Client: The site on this HicA family toxin, from a bacterial addiction module, mixes acidic and basic side chains with hydrophobic ones, across helices and loops. How does an antibody Fv suit such a varied surface?

The target is: MGRKLRGISGQEAIEAFKKFGYSQRKGKGSHVNLVKPGSNRLTIPLHTELSVGLLANEIKKAGLTVEEFQELLGR

The starting design is: VH: QVQLVQSGAEVKKPGSSVKVSCKASGYKFRFYYVNWVRQAPGQGLEWMGRIDARRGKTDYNGKFKGRVTITADKSTSTAYMELSSLRSEDTAVYYCARESPVVQGFDYWGQGTLVTVSS VL: DIVMTQTPLSLPVTPGEPASISCRSSKSLVYEETPSYLYWYLQKPGQSPQLLIYQASNRASGVPDRFSGSGSGTDFTLKISRVEAEDVGVYYCAQTLELPYTFGGGTKVEIK

The two are predicted to dock like this:
């Protein structure tokens, strides 16, 4: 379990992925799609705290390590 | 300040190989692609390939048919491009360039390395 | 491969006058309603290329506001509202939507 991923909101995650070149698109319901040419589409729910497992999977789809993602967050 | 500093000019014989280095400073090397672009005398720009500095994943222009190898050393923040089986047509200035993940253009370029291939 | 076609190949200019360079791509450079992945570079004599415009219309840091980019999809234009002597060099458009990345053939701007 990635304790380093606790307490991260959907909006914070979206902003971190944008620093890695993703663009935001409207998804279904409270979800946001993030798109980047040549990369897997990400889907981020706009929750006040993301599931650690969900966020870890999206980080992996982006080709980042958890440490690299945290660097993008600015923590 | 972002800086890309390349190795010096080289004179090579046909059939040999050349390896050009590109030392990066002033940014988090692993978050950016390094691209290699060449320019033959009096000609335009030609993309050769790139490397994802954090994963080592490479993408190549198929025009070079496996003659180009791009590597990176994260501990020294240095990318390398090796071109094998050199021909006189490979005489060119070789540039490295940083690809920003956000801009997705080449926002900083090295000074260029002239490689002359002659018998 | 996406073919990038620039016109004109050569553009003699008078200082103080406007200049315009055209770039056409063989395929739309828009990805899922993103800005176009079209870039303009200037290579001044004896120098490395430098980024002028990214994503069709955004000026790179330090680029004077006399440079502007426009267009979307397949047809793009770089304009210089008032050419200065320091603007001479070869201008290249380029795309980064798909690999391999490709450049236009260049437009040489020189003082007449």
């Amino acid at each position: 379990m990635g304790r380093k991923l606790r307490g991260i909101s959907g909006q914070e995650a979206i902003e971190a992925f944008k620093k890695f070149g993703y663009s935001q698109r409207k998804g279904k319901g409270s979800h946001v799609n993030l798109v980047k040419p040549g990369s897997n589409r990400l889907t981020i729910p706009l929750h006040t705290e993301l599931s650690v497992g969900l966020l870890a999977n999206e980080i992996k789809k982006a080709g980042l390590t958890v440490e690299e993602f945290q660097e993008l967050l600015g923590r | 300040q972002v800086q890309l500093v390349q190795s010096g000019a080289e004179v090579k014989k046909p059939g040999s190989s050349v390896k050009v280095s590109c030392k990066a400073s002033g940014y988090k090397f692993r978050f950016y692609y390094v691209n290699w672009v060449r320019q033959a005398p009096g000609q335009g720009l030609e993309w050769m390939g790139r490397i994802d500095a954090r994963r080592g994943k490479t993408d190549y222009n198929g025009k070079f048919k496996g003659r180009v190898t791009i590597t990176a050393d994260k501990s020294t923040s240095t990318a390398y491009m090796e071109l094998s089986s050199l021909r006189s047509e490979d005489t060119a200035v070789y540039y490295c360039a940083r690809e920003s993940p956000v801009v997705q253009g080449f926002d900083y370029w090295g000074q260029g390395t002239l490689v002359t291939v002659s018998s | 491969d996406i073919v990038m076609t620039q016109t004109p190949l050569s553009l003699p200019v008078t200082p103080g006058e406007p200049a315009s360079i055209s770039c056409r791509s063989s395929k739309s450079l828009v990805y899922e309603e993103t800005p176009s992945y079209l870039y303009w570079y200037l290579q001044k004599p004896g120098q490395s290329p430098q980024l002028l415009i990214y994503q069709a219309s955004n000026r790179a840091s330090g680029v004077p506001d006399r440079f502007s980019g426009s267009g979307s999809g397949t047809d793009f234009t770089l304009k210089i509202s008032r050419v200065e002597a320091e603007d001479v060099g070869v201008y290249y458009c380029a795309q980064t939507l798909e690999l391999p990345y490709t450049f236009g053939g260049g437009t040489k701007v020189e003082i007449k």

Consultant: It has to balance charge, shape and hydrogen bonding. Every structure and outcome here is a model's prediction of the interface, not a laboratory measurement. Numbering runs sequentially along each chain. Antibody residues are called heavy or light, and the rest belong to the target.

At the start, heavy F31 lies against F20, E68, E71 and L72, while heavy K28 and R30 pair with E71. Light CDR-L1 reaches R25, R41 and the loop from V35 to P37. Each design is compared with the baseline, the best one so far.

Client: How do heavy R55S and V102D alter the interaction?

Consultant: It is predicted to weaken, so the baseline stays. Heavy R55, in CDR-H2, only grazes G63, and heavy V102, in CDR-H3, rests on K19. The mutant has no reliable pose, so I can't describe new contacts or assign blame.

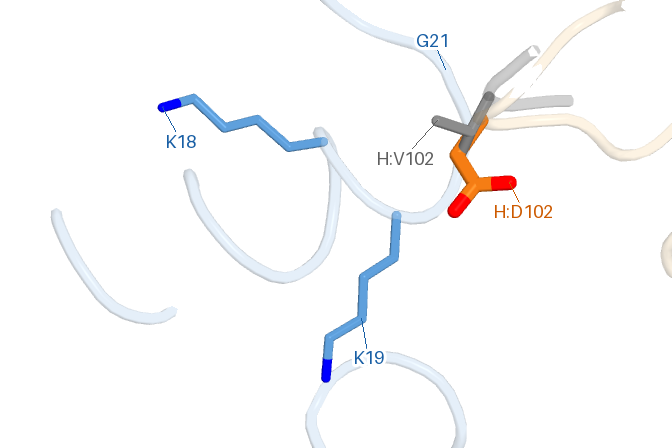
Heavy V102D near K18, K19 and G21, with the old side chain gray, the new one orange and target residues blue. Throughout, dashed lines are the polar contacts of just the one model drawn; the description keeps to bonds found in a majority of the models.

Client: What's the binding outcome of heavy P101A with light L97Y?

Consultant: A predicted reduction, and neither is kept. Heavy P101 sits against F20, and light L97, in CDR-L3, brushes P37. Alanine offers less surface and frees the backbone, while tyrosine adds bulk. Either might matter, but the model again can't place the antibody with confidence.

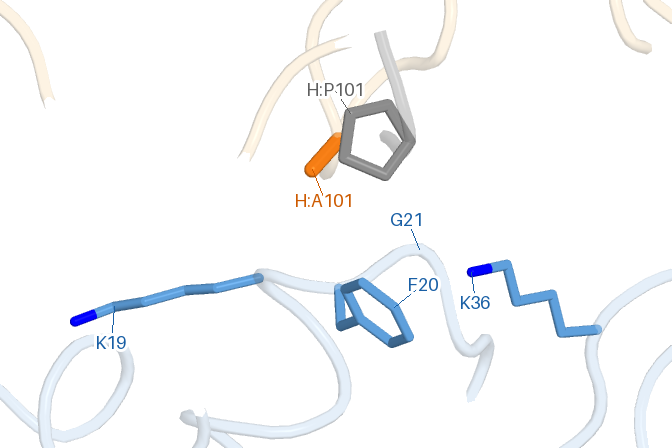
Heavy P101A beside K19, F20, G21 and K36.

Client: Would heavy D52E with V102R hurt binding?

Consultant: No, the pair should help, and it becomes the baseline. Heavy D52, in CDR-H2, has no steady contact, whereas the longer glutamate just reaches F20. Heavy R102 trades valine's packing on K19 for glancing contact with K18, K19 and G21. Such faint contacts don't explain the gain.

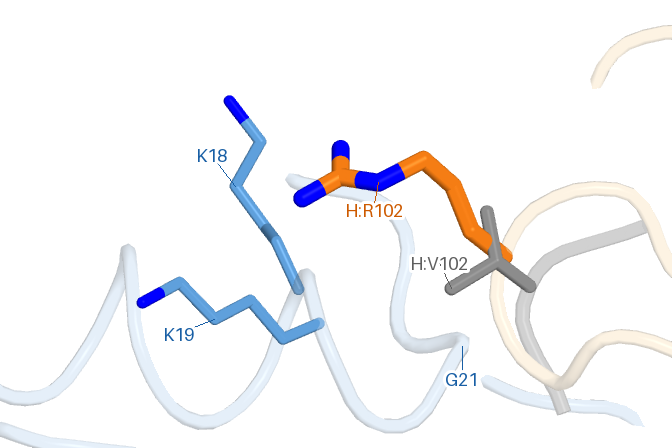
Heavy V102R beside K18, K19 and G21.

Client: What does light T34G do to the interaction?

Consultant: It leaves the predicted interaction about the same, so threonine stays. That CDR-L1 side chain only skims S23, R25 and V35, and glycine still skims R25. Apparently there is little to lose.

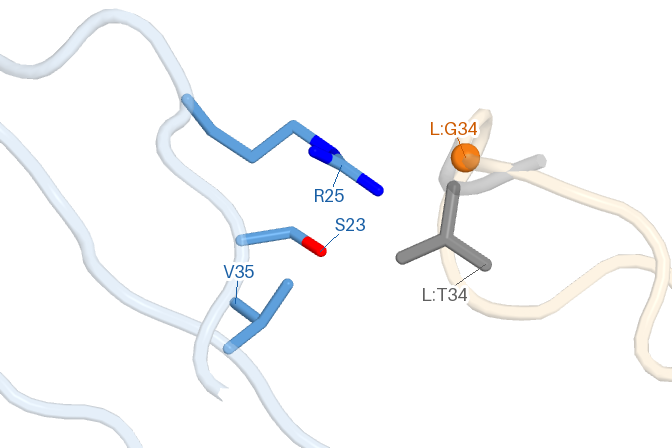
Light T34G near S23, R25 and V35.

Client: What comes of light Y31S with T34S?

Consultant: Predicted binding falls, and the baseline stands. Light Y31 lays its ring against K36 and P37, while light T34 makes only passing contact. With both serines, no dependable pose emerges. Losing the ring is the likelier cause, since even glycine is tolerated at light 34, but that is an inference.

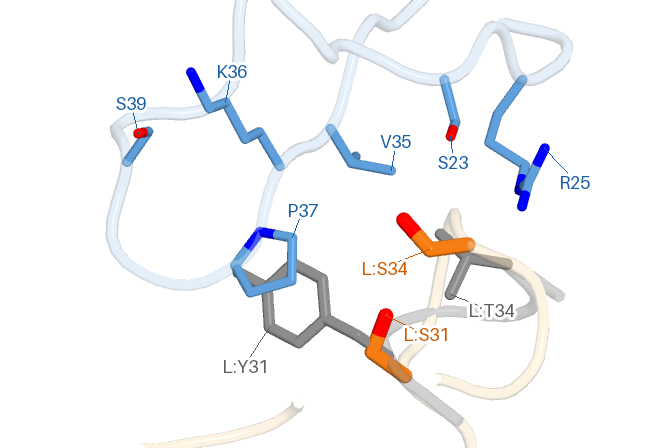
Light Y31S and T34S, laid onto the earlier design's pose, near S23, R25, V35, K36, P37 and S39.

Client: Would heavy P101N with light P35F hurt?

Consultant: No, they are expected to help, and both carry forward. Heavy N101 keeps proline's contact with F20 and adds a hydrogen bond to the K19 backbone, something proline has no donor for. Light P35 has no steady partner, but phenylalanine settles against S23, as light T34 now does too. Either mutation could account for the gain.

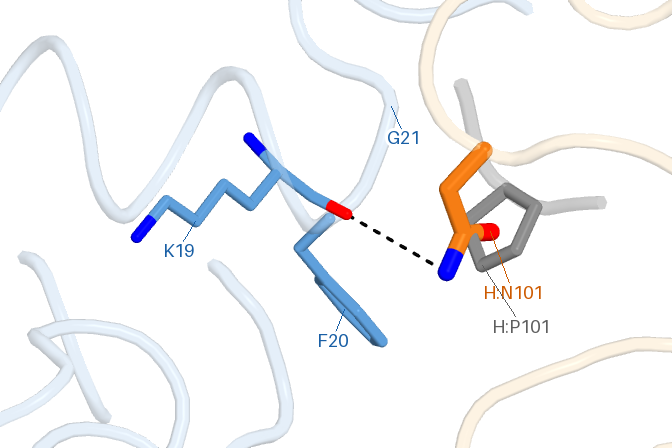
Heavy P101N beside K19, F20 and G21.

Client: How do heavy N101F and R102H change the interaction?

Consultant: The model has it diminished, so both are dropped. Phenylalanine still meets F20 but cannot make asparagine's hydrogen bond to K19. In this baseline heavy R102 forms a salt bridge with E15; the shorter, mostly neutral histidine merely brushes K18, K19 and G21. Heavy F31 also loses its packing on F20 and E68, and light F35 leaves S23, suggesting a wider disturbance.

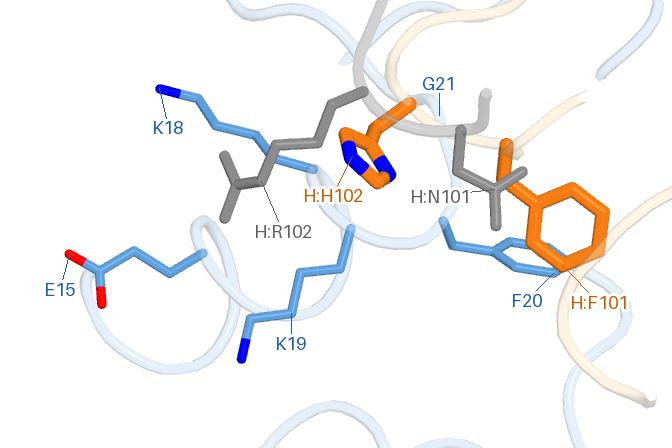
Heavy N101F and R102H near E15, K18, K19, F20 and G21.

Client: What's the outcome of heavy N101D with light T34N?

Consultant: A reduction in predicted binding, so the baseline holds. Aspartate gives up the K19 bond and F20 packing for a backbone-to-backbone bond with G21. Light N34 stays against R25 and hydrogen-bonds to it and to S23, where threonine simply packs. Aspartate has asparagine's shape without its amide donor, which may outweigh those new bonds, though the mutations aren't separated.

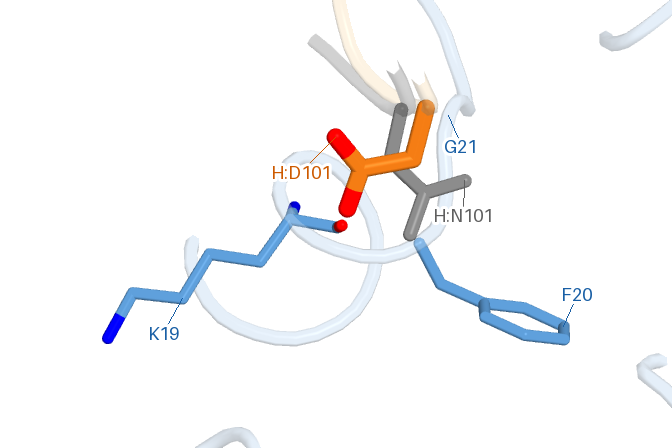
Heavy N101D beside K19, F20 and G21.

Client: Would light E33D hurt the antibody's hold?

Consultant: No, it's predicted to help, giving a new baseline. Both acids form a salt bridge with R25. With aspartate, heavy N101 gains packing on K19 and G21, while light T34 loses it on S23. Perhaps the shorter side chain lets the antibody seat differently; the salt bridge alone doesn't explain the result.

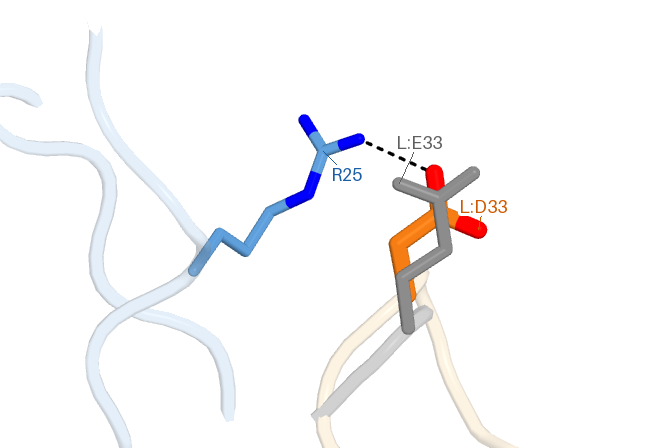
Light E33D beside R25.

Client: How does heavy Q104H affect the interaction?

Consultant: The computed interaction is enhanced, and histidine joins the baseline. Glutamine at this CDR-H3 position hydrogen-bonds to the G21 backbone. Histidine keeps that bond and also packs against G21. Glycine leaves its backbone accessible, which plausibly suits a flat, polar ring.

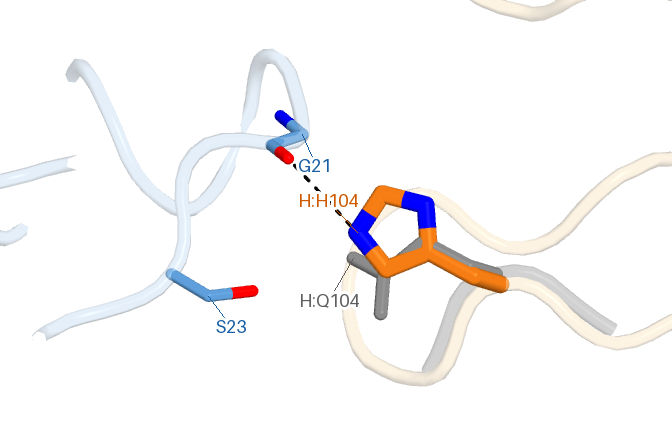
Heavy Q104H near G21 and S23.

Client: What's the binding outcome of heavy R54L with light L97F?

Consultant: A large predicted reduction; neither is kept. Heavy R54, in CDR-H2, packs on F20, hydrogen-bonds to the G63 backbone and pairs with E68. Leucine lies against F20 and E68 but can make neither polar interaction. Light F97 loses leucine's faint touch on P37.

Elsewhere, heavy E52 gains F20 packing and a salt bridge with K36, but heavy R55 nears that same positive charge. Light Y31 slips off K36 and P37, and light E32 loses its backbone bond to R25. I suspect the missing arginine, without being able to clear light F97.

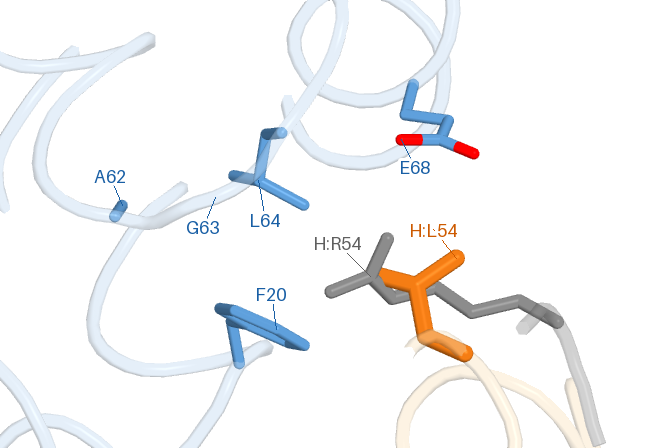
Heavy R54L near F20, A62, G63, L64 and E68.

Client: Would heavy F31L with light L97F hurt?

Consultant: Yes, it's predicted to hurt badly, and the baseline remains. Heavy F31, in CDR-H1, fits against F20, E68, E71 and L72, which leucine scarcely reaches. Light F97 grazes P37, as leucine does. Heavy N101 swaps its packing on K19 and G21 for a backbone bond with G21, and light T34 regains S23. The patch probably needs a broad ring, although light L97F is present in both of these steep drops and could contribute.

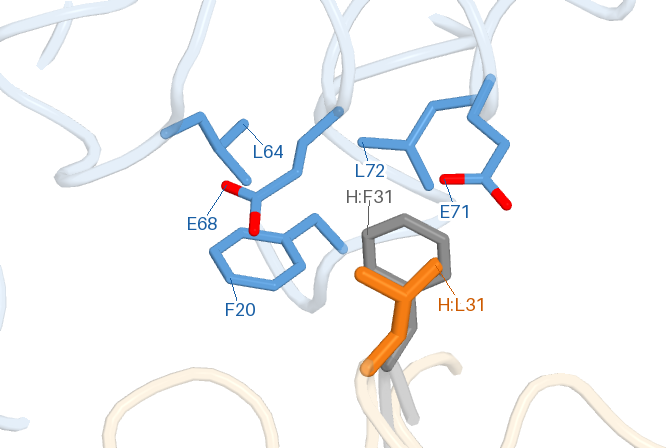
Heavy F31L near F20, L64, E68, E71 and L72.

Client: What does heavy N101Y do to the interaction?

Consultant: It sharply diminishes it in the prediction, so asparagine stays. Tyrosine keeps F20 but loses the K19 hydrogen bond and the packing on K19 and G21. Heavy K28 comes off E71 and heavy F31 off F20, and new contacts from heavy R102 to K18 and light T34 to S23 don't compensate. As a lone mutation, it suggests that a large ring fits poorly here, consistent with the phenylalanine design.

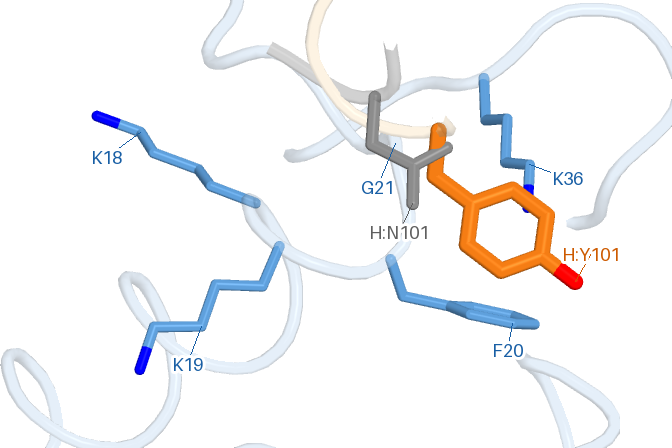
Heavy N101Y near K18, K19, F20, G21 and K36.

Client: What's the outcome of light T34S alone?

Consultant: No meaningful shift is predicted, and the baseline is unchanged. Serine loses threonine's packing on R25. Light Y31 gains a bond to the K36 backbone and light D33 engages S23, while the heavy R102 bridge to E15, heavy N101 packing on K19 and the light E32 backbone bond to R25 disappear. These exchanges seem to cancel. That points further toward light Y31S in the earlier double-serine design.

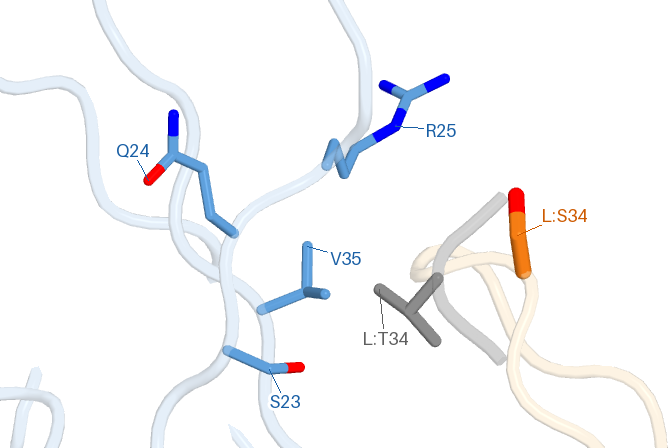
Light T34S near S23, Q24, R25 and V35.

Client: Would light D33S hurt binding?

Consultant: No, the model expects no real effect, and aspartate stays. The salt bridge with R25 gives way to a backbone-to-backbone hydrogen bond with K26. Charge at this position therefore looks dispensable, perhaps because light E32 can also pair with R25.

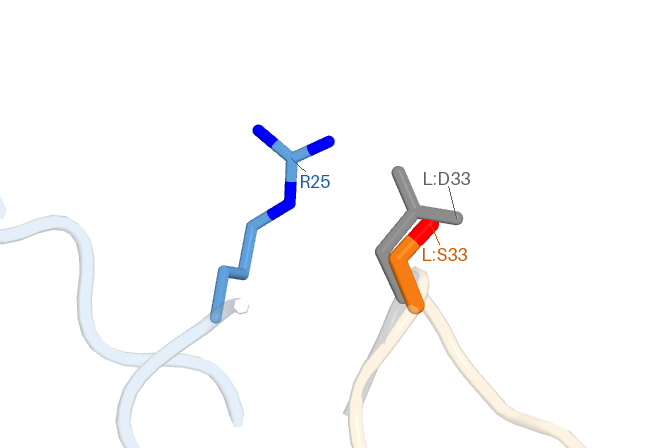
Light D33S beside R25.

Client: Which design is best overall?

Consultant: The one carrying heavy D52E, P101N, V102R and Q104H with light E33D and P35F. Its predicted binding is far better than the start's, and its interface is modelled with confidence.

Its sequence is: VH: QVQLVQSGAEVKKPGSSVKVSCKASGYKFRFYYVNWVRQAPGQGLEWMGRIEARRGKTDYNGKFKGRVTITADKSTSTAYMELSSLRSEDTAVYYCARESNRVHGFDYWGQGTLVTVSS VL: DIVMTQTPLSLPVTPGEPASISCRSSKSLVYEDTFSYLYWYLQKPGQSPQLLIYQASNRASGVPDRFSGSGSGTDFTLKISRVEAEDVGVYYCAQTLELPYTFGGGTKVEIK

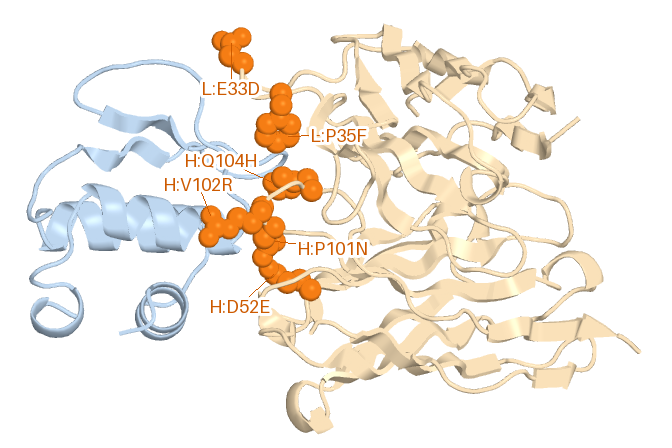
The whole final complex, with the target pale blue, the binder pale orange and side chains that differ from the start as orange spheres.

Client: So what does this target want from a binder?

Consultant: Around F20 and the acidic helix, the predictions favor an aromatic ring at heavy 31, flanked by positive charges: heavy K28 and R30 at E71, and heavy R54 at E68 and the G63 backbone. Along K19 to G21, they favor side chains that both hydrogen-bond to the backbone and fit closely, namely asparagine at heavy 101 and histidine at heavy 104. Heavy R102 can reach E15.

On the light chain, they favor tyrosine at 31 against V35 to P37, glutamate at 32 between R25 and R41, and a short polar residue at 33. Light F35 covers S23, though its benefit is never isolated, and light 34 tolerates small side chains.

The clearest thing to avoid is a bulky ring at heavy 101. On evidence from paired mutations, the predictions also discourage aspartate there, leucine at heavy 31 or 54, removing the ring at light 31 and adding one at light 97.